A nanobody against a DUF3572 protein, change by change

The nanobody in this study covered a patch of helices and an adjoining loop on a DUF3572 domain-containing protein from Alphaproteobacteria, a surface that mixed small hydrophobic side chains with polar and charged ones. All structures and binding outcomes here came from a computer model's assessment of the interface, and none was measured.

Target sequence: MNQELADITALQAVAYLLSDEKRISWLLGETGLSSDELRLSPDNPDILAGILDFLLAHEEILIDFCACNELDPNLLQQIRPFFPGAYQEFHTP

Starting nanobody: EVQLVESGGGLVQAGESLRLSCAASGSVSEIVLMGWYRQPPGKQREGVAAILSSGSTSYAESVKGRFAISKANAKNTVYLQMNSLRPEDTAVYYCKVLTRRGLYWGQGTQVTVSS

The two are predicted to dock like this:
Amino acid sequence: MNQELADITALQAVAYLLSDEKRISWLLGETGLSSDELRLSPDNPDILAGILDFLLAHEEILIDFCACNELDPNLLQQIRPFFPGAYQEFHTP
Amino acid sequence: EVQLVESGGGLVQAGESLRLSCAASGSVSEIVLMGWYRQPPGKQREGVAAILSSGSTSYAESVKGRFAISKANAKNTVYLQMNSLRPEDTAVYYCKVLTRRGLYWGQGTQVTVSS
Repeated sequence: MNQELADITALQAVAYLLSDEKRISWLLGETGLSSDELRLSPDNPDILAGILDFLLAHEEILIDFCACNELDPNLLQQIRPFFPGAYQEFHTP
Repeated sequence: EVQLVESGGGLVQAGESLRLSCAASGSVSEIVLMGWYRQPPGKQREGVAAILSSGSTSYAESVKGRFAISKANAKNTVYLQMNSLRPEDTAVYYCKVLTRRGLYWGQGTQVTVSS
């Protein structure tokens, strides 16, 4: 597991979400991410972190994403530390 | 793999227009997003414009009203019409394509706007 594989996997998650209007609406509403920033800078590490947090919080979507991309569902939890804000999970309200 | 061929860059005077093109080939099924980012001299890359497969567009604030992104789906080609160019638009412009397999970008094309 390295940064390059983590980046590729996170970008696959962005593509998965951007291809389904219903899921992207839910993502934007829950996370507060900017739709323009997501589309303009999908490789922004803060954007990628938010995408992963959304999937990790929603098991049904996580499982579907992984099935569509032939990925192990545990992979997203393993790659999350490669992106900003992993420490913040200890401080959520 | 996706391969990107960019064209249309060059040297122009402030106030003039350029049109960039980017044709995608290879594994182009399931393209989700196409667009452009640029790297000004001595600065970080920044997103300029993007278009989703649905046709929805987004623009950086600095280019709104001056730049227009469009696509030709049959050719897997994205265009950037750049009007009212300013010296601060000088940069290497990169085509970007997001597919199910990842984000790809080209070699870049230089746009230089002289005052």

Residues are numbered sequentially along each chain, without an antibody scheme. At the start, the binder's CDR1 and CDR3 loops lay against the target helix carrying Leu11, Ala15 and Leu18, while CDR2 met the target around Asp36 and Arg39. Each variant was made from the best design so far, the parent, and compared with it.

S58R/Y59P/L103M was predicted to be very harmful. In the parent, the binder's Ser58 hydrogen-bonded to target Asp36, Tyr59 grazed target Leu40, and Leu103 rested on target Leu11, Pro42 and Asp43. The model could not place the variant reliably. An arginine beside target Arg39 may have been repelled, or proline may have distorted CDR2.

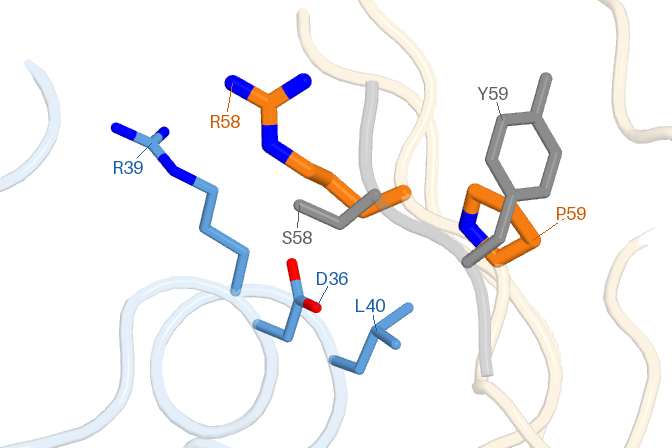
S58R/Y59P near target Asp36, Arg39 and Leu40, with old side chains gray, new ones orange and target residues blue. Here and below, any dashes link polar atoms that lie close in one sampled model; the text counts only contacts that most of the models share.

V32A/S56R/G102P made the nanobody far less likely to bind, by the model. In CDR1, Ala32 kept valine's contact with target Ala15 but no longer reached Leu18. In CDR2, Ser56 had hydrogen-bonded to target Arg39, and its replacement put a positive charge beside that arginine. These costs seemingly outweighed a salt bridge from Arg56 to target Glu21 and a contact from Pro102 to target Ile8.

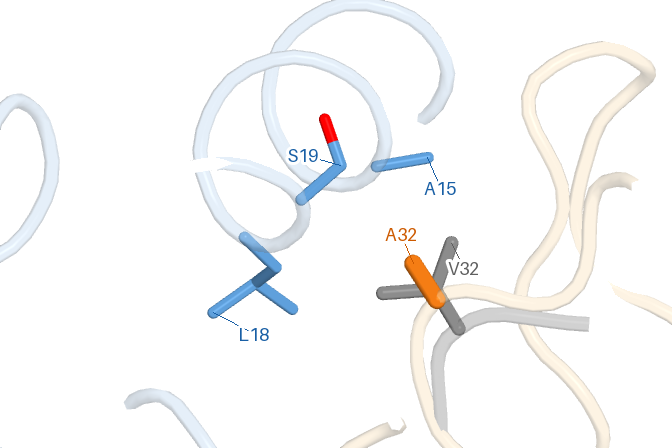
V32A beside target Ala15, Leu18 and Ser19.

K96Q/T99F, both in CDR3, was predicted to be harmful. The binder's Lys96 had hydrogen-bonded to the target backbone at Arg39 and Leu40, which glutamine only brushed. Phe99 stayed as marginal to target Ala15 as threonine had been, offering no apparent compensation, and the binder's Leu98 lost contact with target Leu11.

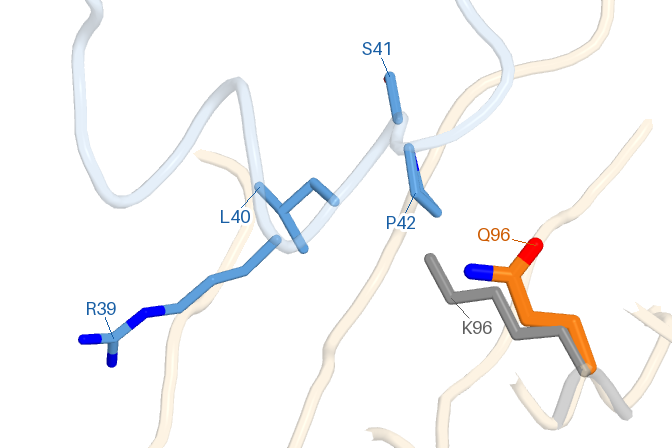
K96Q beside target Arg39, Leu40, Ser41 and Pro42.

S58N/R101L came out as harmless in the prediction, about level with the parent, which was kept. Like serine, the binder's Asn58 hydrogen-bonded to target Asp36, and it added a bond to Arg39, suggesting that a compact, neutral polar group suited this spot. Binder position 101 only skimmed target Ile8 and Gln12 with either side chain.

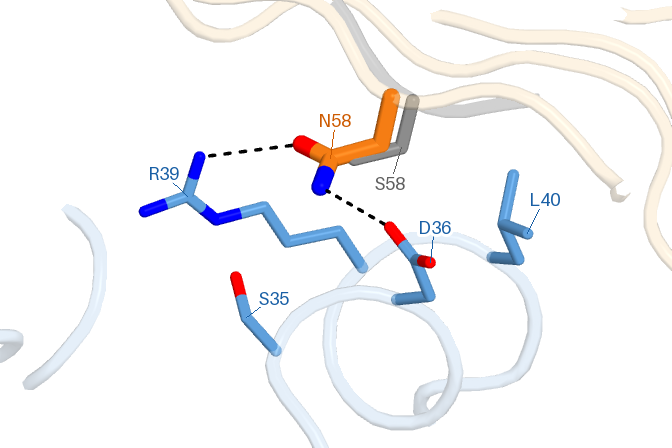
S58N among target Ser35, Asp36, Arg39 and Leu40.

With K96D/L103I, the model found binding less likely. The binder's Asp96 lost lysine's bonds to the target backbone, although framework Tyr37 picked one up at target Leu40. Ile103 still touched target Leu11 but gave up Pro42 and Asp43, perhaps because isoleucine branches closer to the backbone than leucine does.

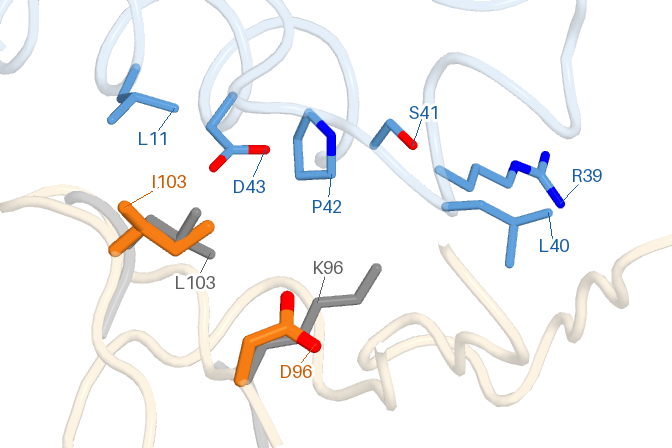
K96D/L103I with target Leu11 and the stretch from Arg39 to Asp43.

The prediction for V32F/Y59I/K96V was strongly harmful. The bulky Phe32 met target Ala15 and Ser19, where valine had met Ala15 and Leu18. Binder position 59 remained peripheral, and Val96 made no lasting contact, with Tyr37 again bonding to the backbone of target Leu40. The binder's Ser56 and Arg100 also lost their hydrogen bonds, so the larger ring may have shifted the fit.

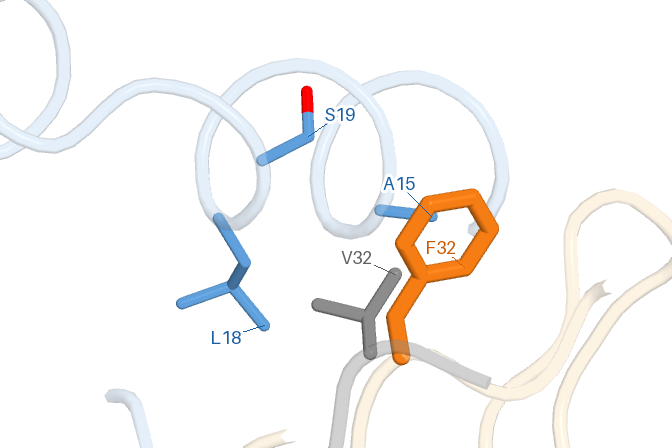
V32F against target Ala15, Leu18 and Ser19.

V32I/L33Q/S58D was much less likely to bind, by the model. The binder's Ile32 left target Ala15 for Ser19, and Gln33 replaced leucine's packing against target Arg39 with a hydrogen bond to its backbone. Asp58 gained a salt bridge to that arginine but lost the hydrogen bond to target Asp36, leaving two acids side by side, probably at a cost.

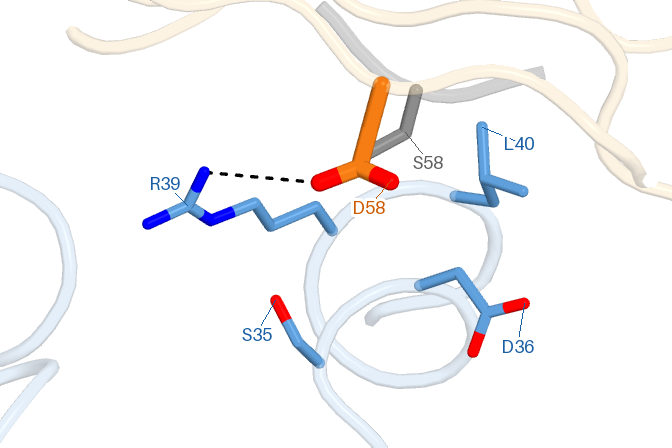
S58D beside target Asp36, Arg39 and Leu40.

A50L/Y59K/L103A was predicted to do severe harm, and it yielded no trustworthy pose. In the parent, the small Ala50 of CDR2 sat against target Arg39, where leucine may not have fitted. Alanine at binder position 103 would also offer target Leu11 less surface, while Lys59 added a charge near target Leu40.

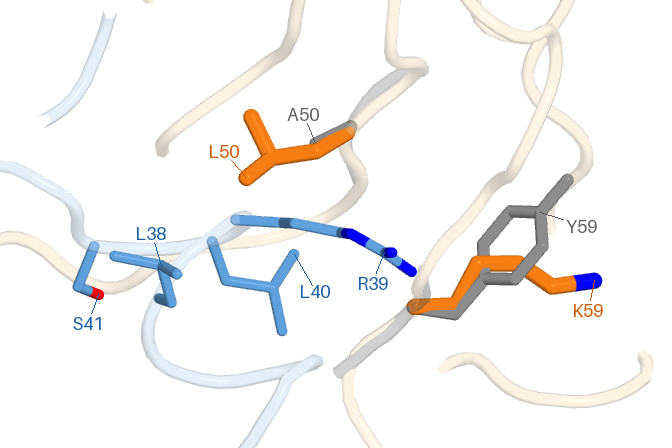
A50L/Y59K laid onto the parent's pose, with target Leu38, Arg39, Leu40 and Ser41.

L52V/K96V was predicted to be helpful and became the new parent. In CDR2, Val52 kept leucine's contact with target Arg39 and released Leu18. Val96 gave up lysine's backbone bonds, but the binder's Tyr37 now both bonded to the backbone of target Leu40 and nestled against Leu40 and Pro42. That closer fit may explain the gain. The Tyr37 bond alone was not enough, since it had appeared in two poorer variants, one also carrying K96V.

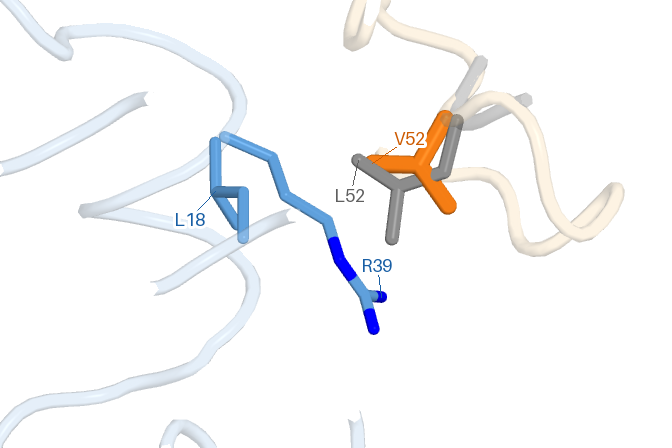
L52V with target Leu18 and Arg39.

V32W/L33V left binding far less likely, according to the model. The parent's Val32 sat on target Ala15, and its Leu33 spanned target Leu18 and Arg39. No dependable pose emerged, so it is only an inference that tryptophan was too large or valine too short.

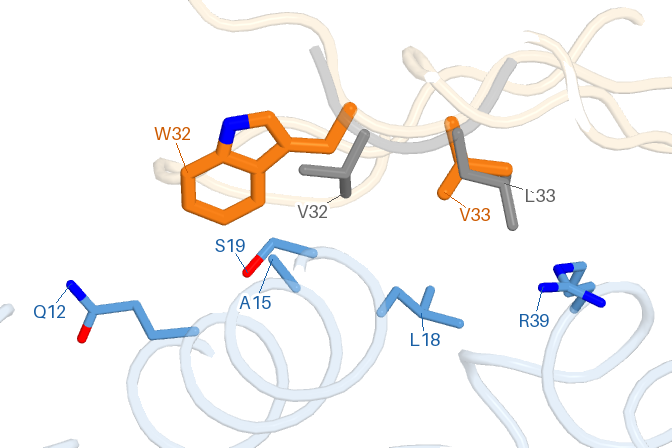
V32W/L33V near target Ala15, Leu18, Ser19 and Arg39.

For T99M/R100T, the predicted effect was harmful. Both CDR3 positions stayed at the fringe of the interface, 99 near target Ala15 and 100 near target Gln12, Ala15 and Asn69. The binder's Leu98 slipped off target Leu11, but the contacts did not otherwise explain the result.

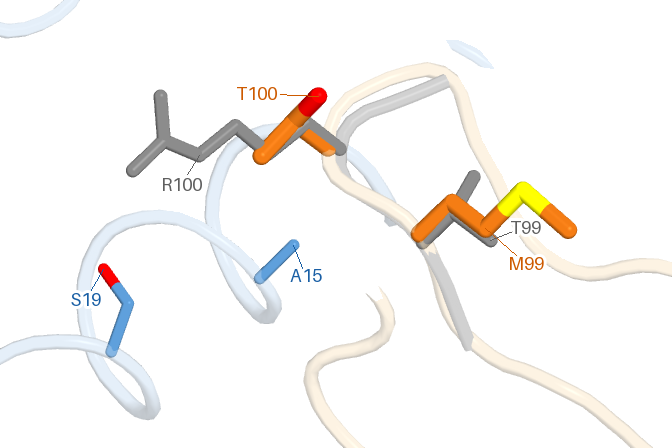
T99M/R100T near target Ala15 and Ser19.

V52E/S56D/G102N was more likely to bind, by the model, and all three changes were carried forward. The binder's Glu52 lay along target Arg39 as valine had and added a salt bridge, while Asp56 formed another where serine had only grazed it. In CDR3, Asn102 reached target Ile8, Arg100 hydrogen-bonded to target Ser19, and the backbone of Arg101 bonded to target Gln12. Pairing acids with the arginine's positive charge was a plausible source of the gain, though no variant separated it from the CDR3 change.

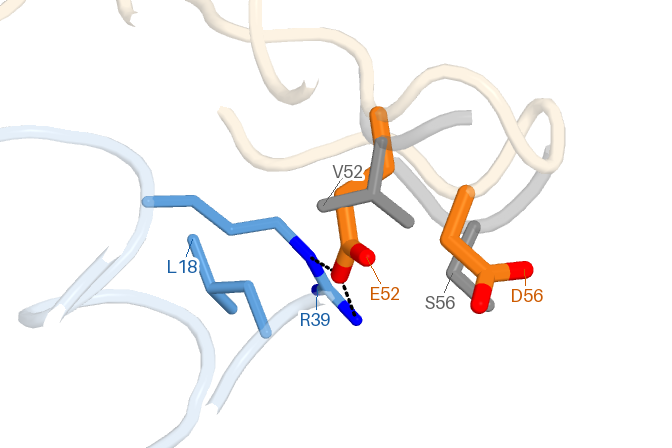
V52E/S56D with target Leu18 and Arg39.

A50E/S58E was predicted to be highly harmful, and the model settled on no reliable pose. The binder's Ala50 had touched target Arg39, and Ser58 had hydrogen-bonded to both target Asp36 and Arg39. Placement probably mattered as much as charge: Glu50 may have crowded the arginine, and Glu58 may have repelled the aspartate.

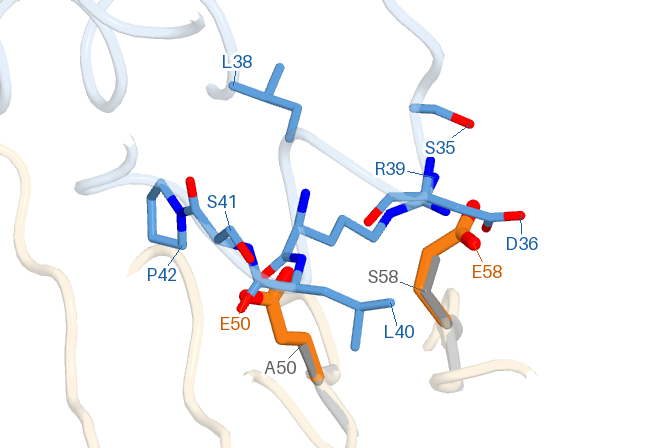
A50E/S58E laid onto the parent's pose, near target Asp36, Arg39 and Leu40.

By the model, L33E/E52L/N102A was far less likely to bind. The binder's Leu52 regained target Leu18 but lost the salt bridge to Arg39. Glu33 touched that arginine without forming a replacement bridge and dropped leucine's contact with target Pro42. CDR3 loosened too, as Ala102 left target Ile8 and Leu98 left target Leu11 and Val14.

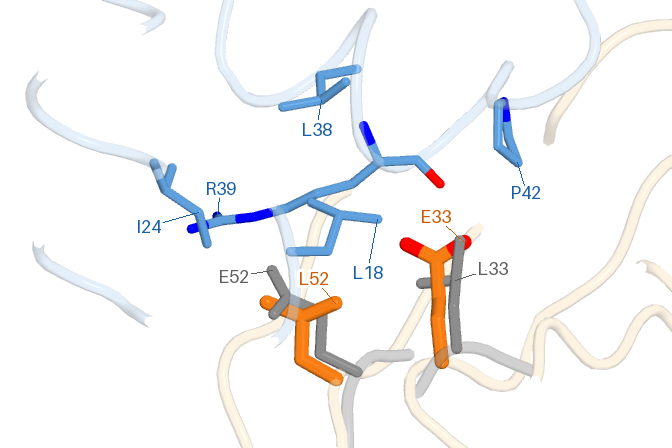
L33E/E52L with target Leu18, Arg39 and Pro42.

V32F/L33R/S58Y was also predicted to be very harmful. The binder's Phe32 touched more of the target helix than valine had, but Arg33 brought a like charge up against target Arg39, and Tyr58 lost serine's bond to target Asp36. The salt bridge from the binder's Asp56 disappeared as well. Disruption around the target arginine apparently outweighed the added contacts.

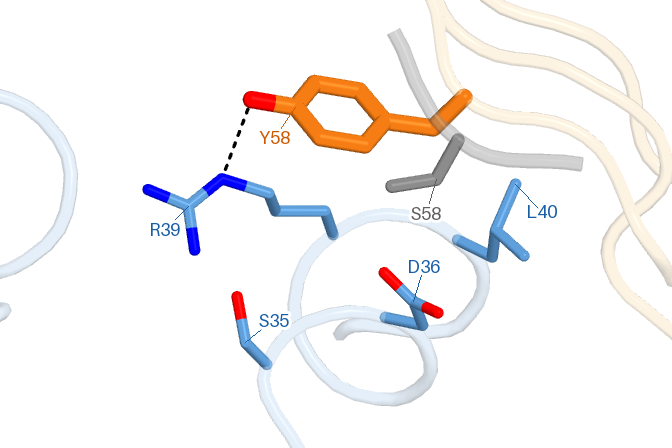
S58Y beside target Asp36, Arg39 and Leu40.

Y59K/L98F made binding much less likely in the model. Binder position 59 still only brushed target Leu40. Phe98 kept leucine's contacts with target Leu11, Val14 and Ala15 and added Leu18, yet the binder's Arg100 and Arg101 lost their hydrogen bonds and Leu103 left target Leu11. The ring may have propped CDR3 away from the helix, although a cost from Y59K could not be excluded.

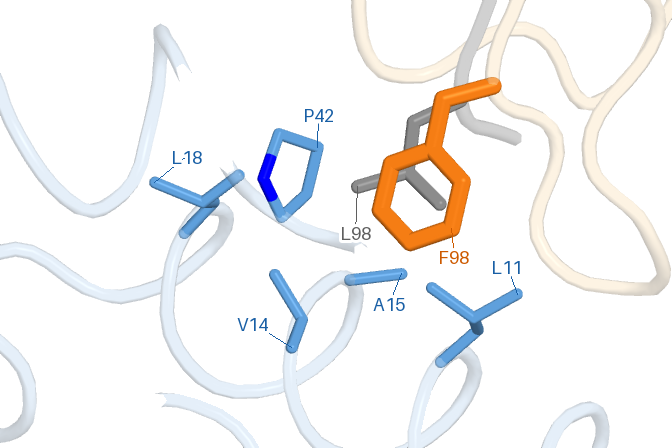
L98F against target Leu11, Val14, Ala15 and Leu18.

The best design overall was the V52E/S56D/G102N variant, which differed from the start by L52E/S56D/K96V/G102N. The model placed it confidently and judged it far more likely to bind than the starting nanobody.

Final nanobody: EVQLVESGGGLVQAGESLRLSCAASGSVSEIVLMGWYRQPPGKQREGVAAIESSGDTSYAESVKGRFAISKANAKNTVYLQMNSLRPEDTAVYYCVVLTRRNLYWGQGTQVTVSS

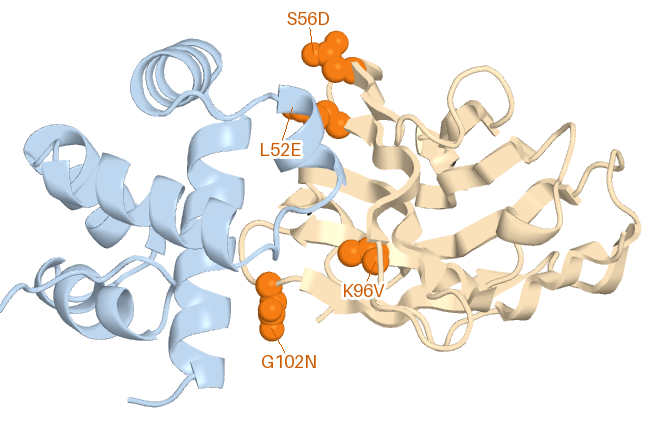
The whole final complex, with the target pale blue, the binder pale orange and the side chains of L52E/S56D/K96V/G102N as orange spheres.

The predictions favored a binder built around target Arg39, with acids at binder positions 52 and 56, and Leu33 and a small Ala50 packed against the arginine. Position 58 suited a compact, neutral hydrogen-bonding residue, serine or asparagine, that could also engage target Asp36. With valine at 96, the binder's Tyr37 held the target backbone at Leu40 and the loop beyond it. Along the target helix from Ile8 to Ser19, the favored arrangement was modest hydrophobic side chains at Val32, Leu98 and Leu103, edged by contacts from the binder's Arg100, Arg101 and Asn102.

Because changes always came in groups, the warnings are patterns more than isolated effects. The predictions disfavored new positive charge near target Arg39, acids facing target Asp36, larger residues at binder positions 50 and 98, and either enlarging or trimming the binder's Val32. Extra contact from a bulky ring did not pay when neighboring hydrogen bonds and salt bridges were lost.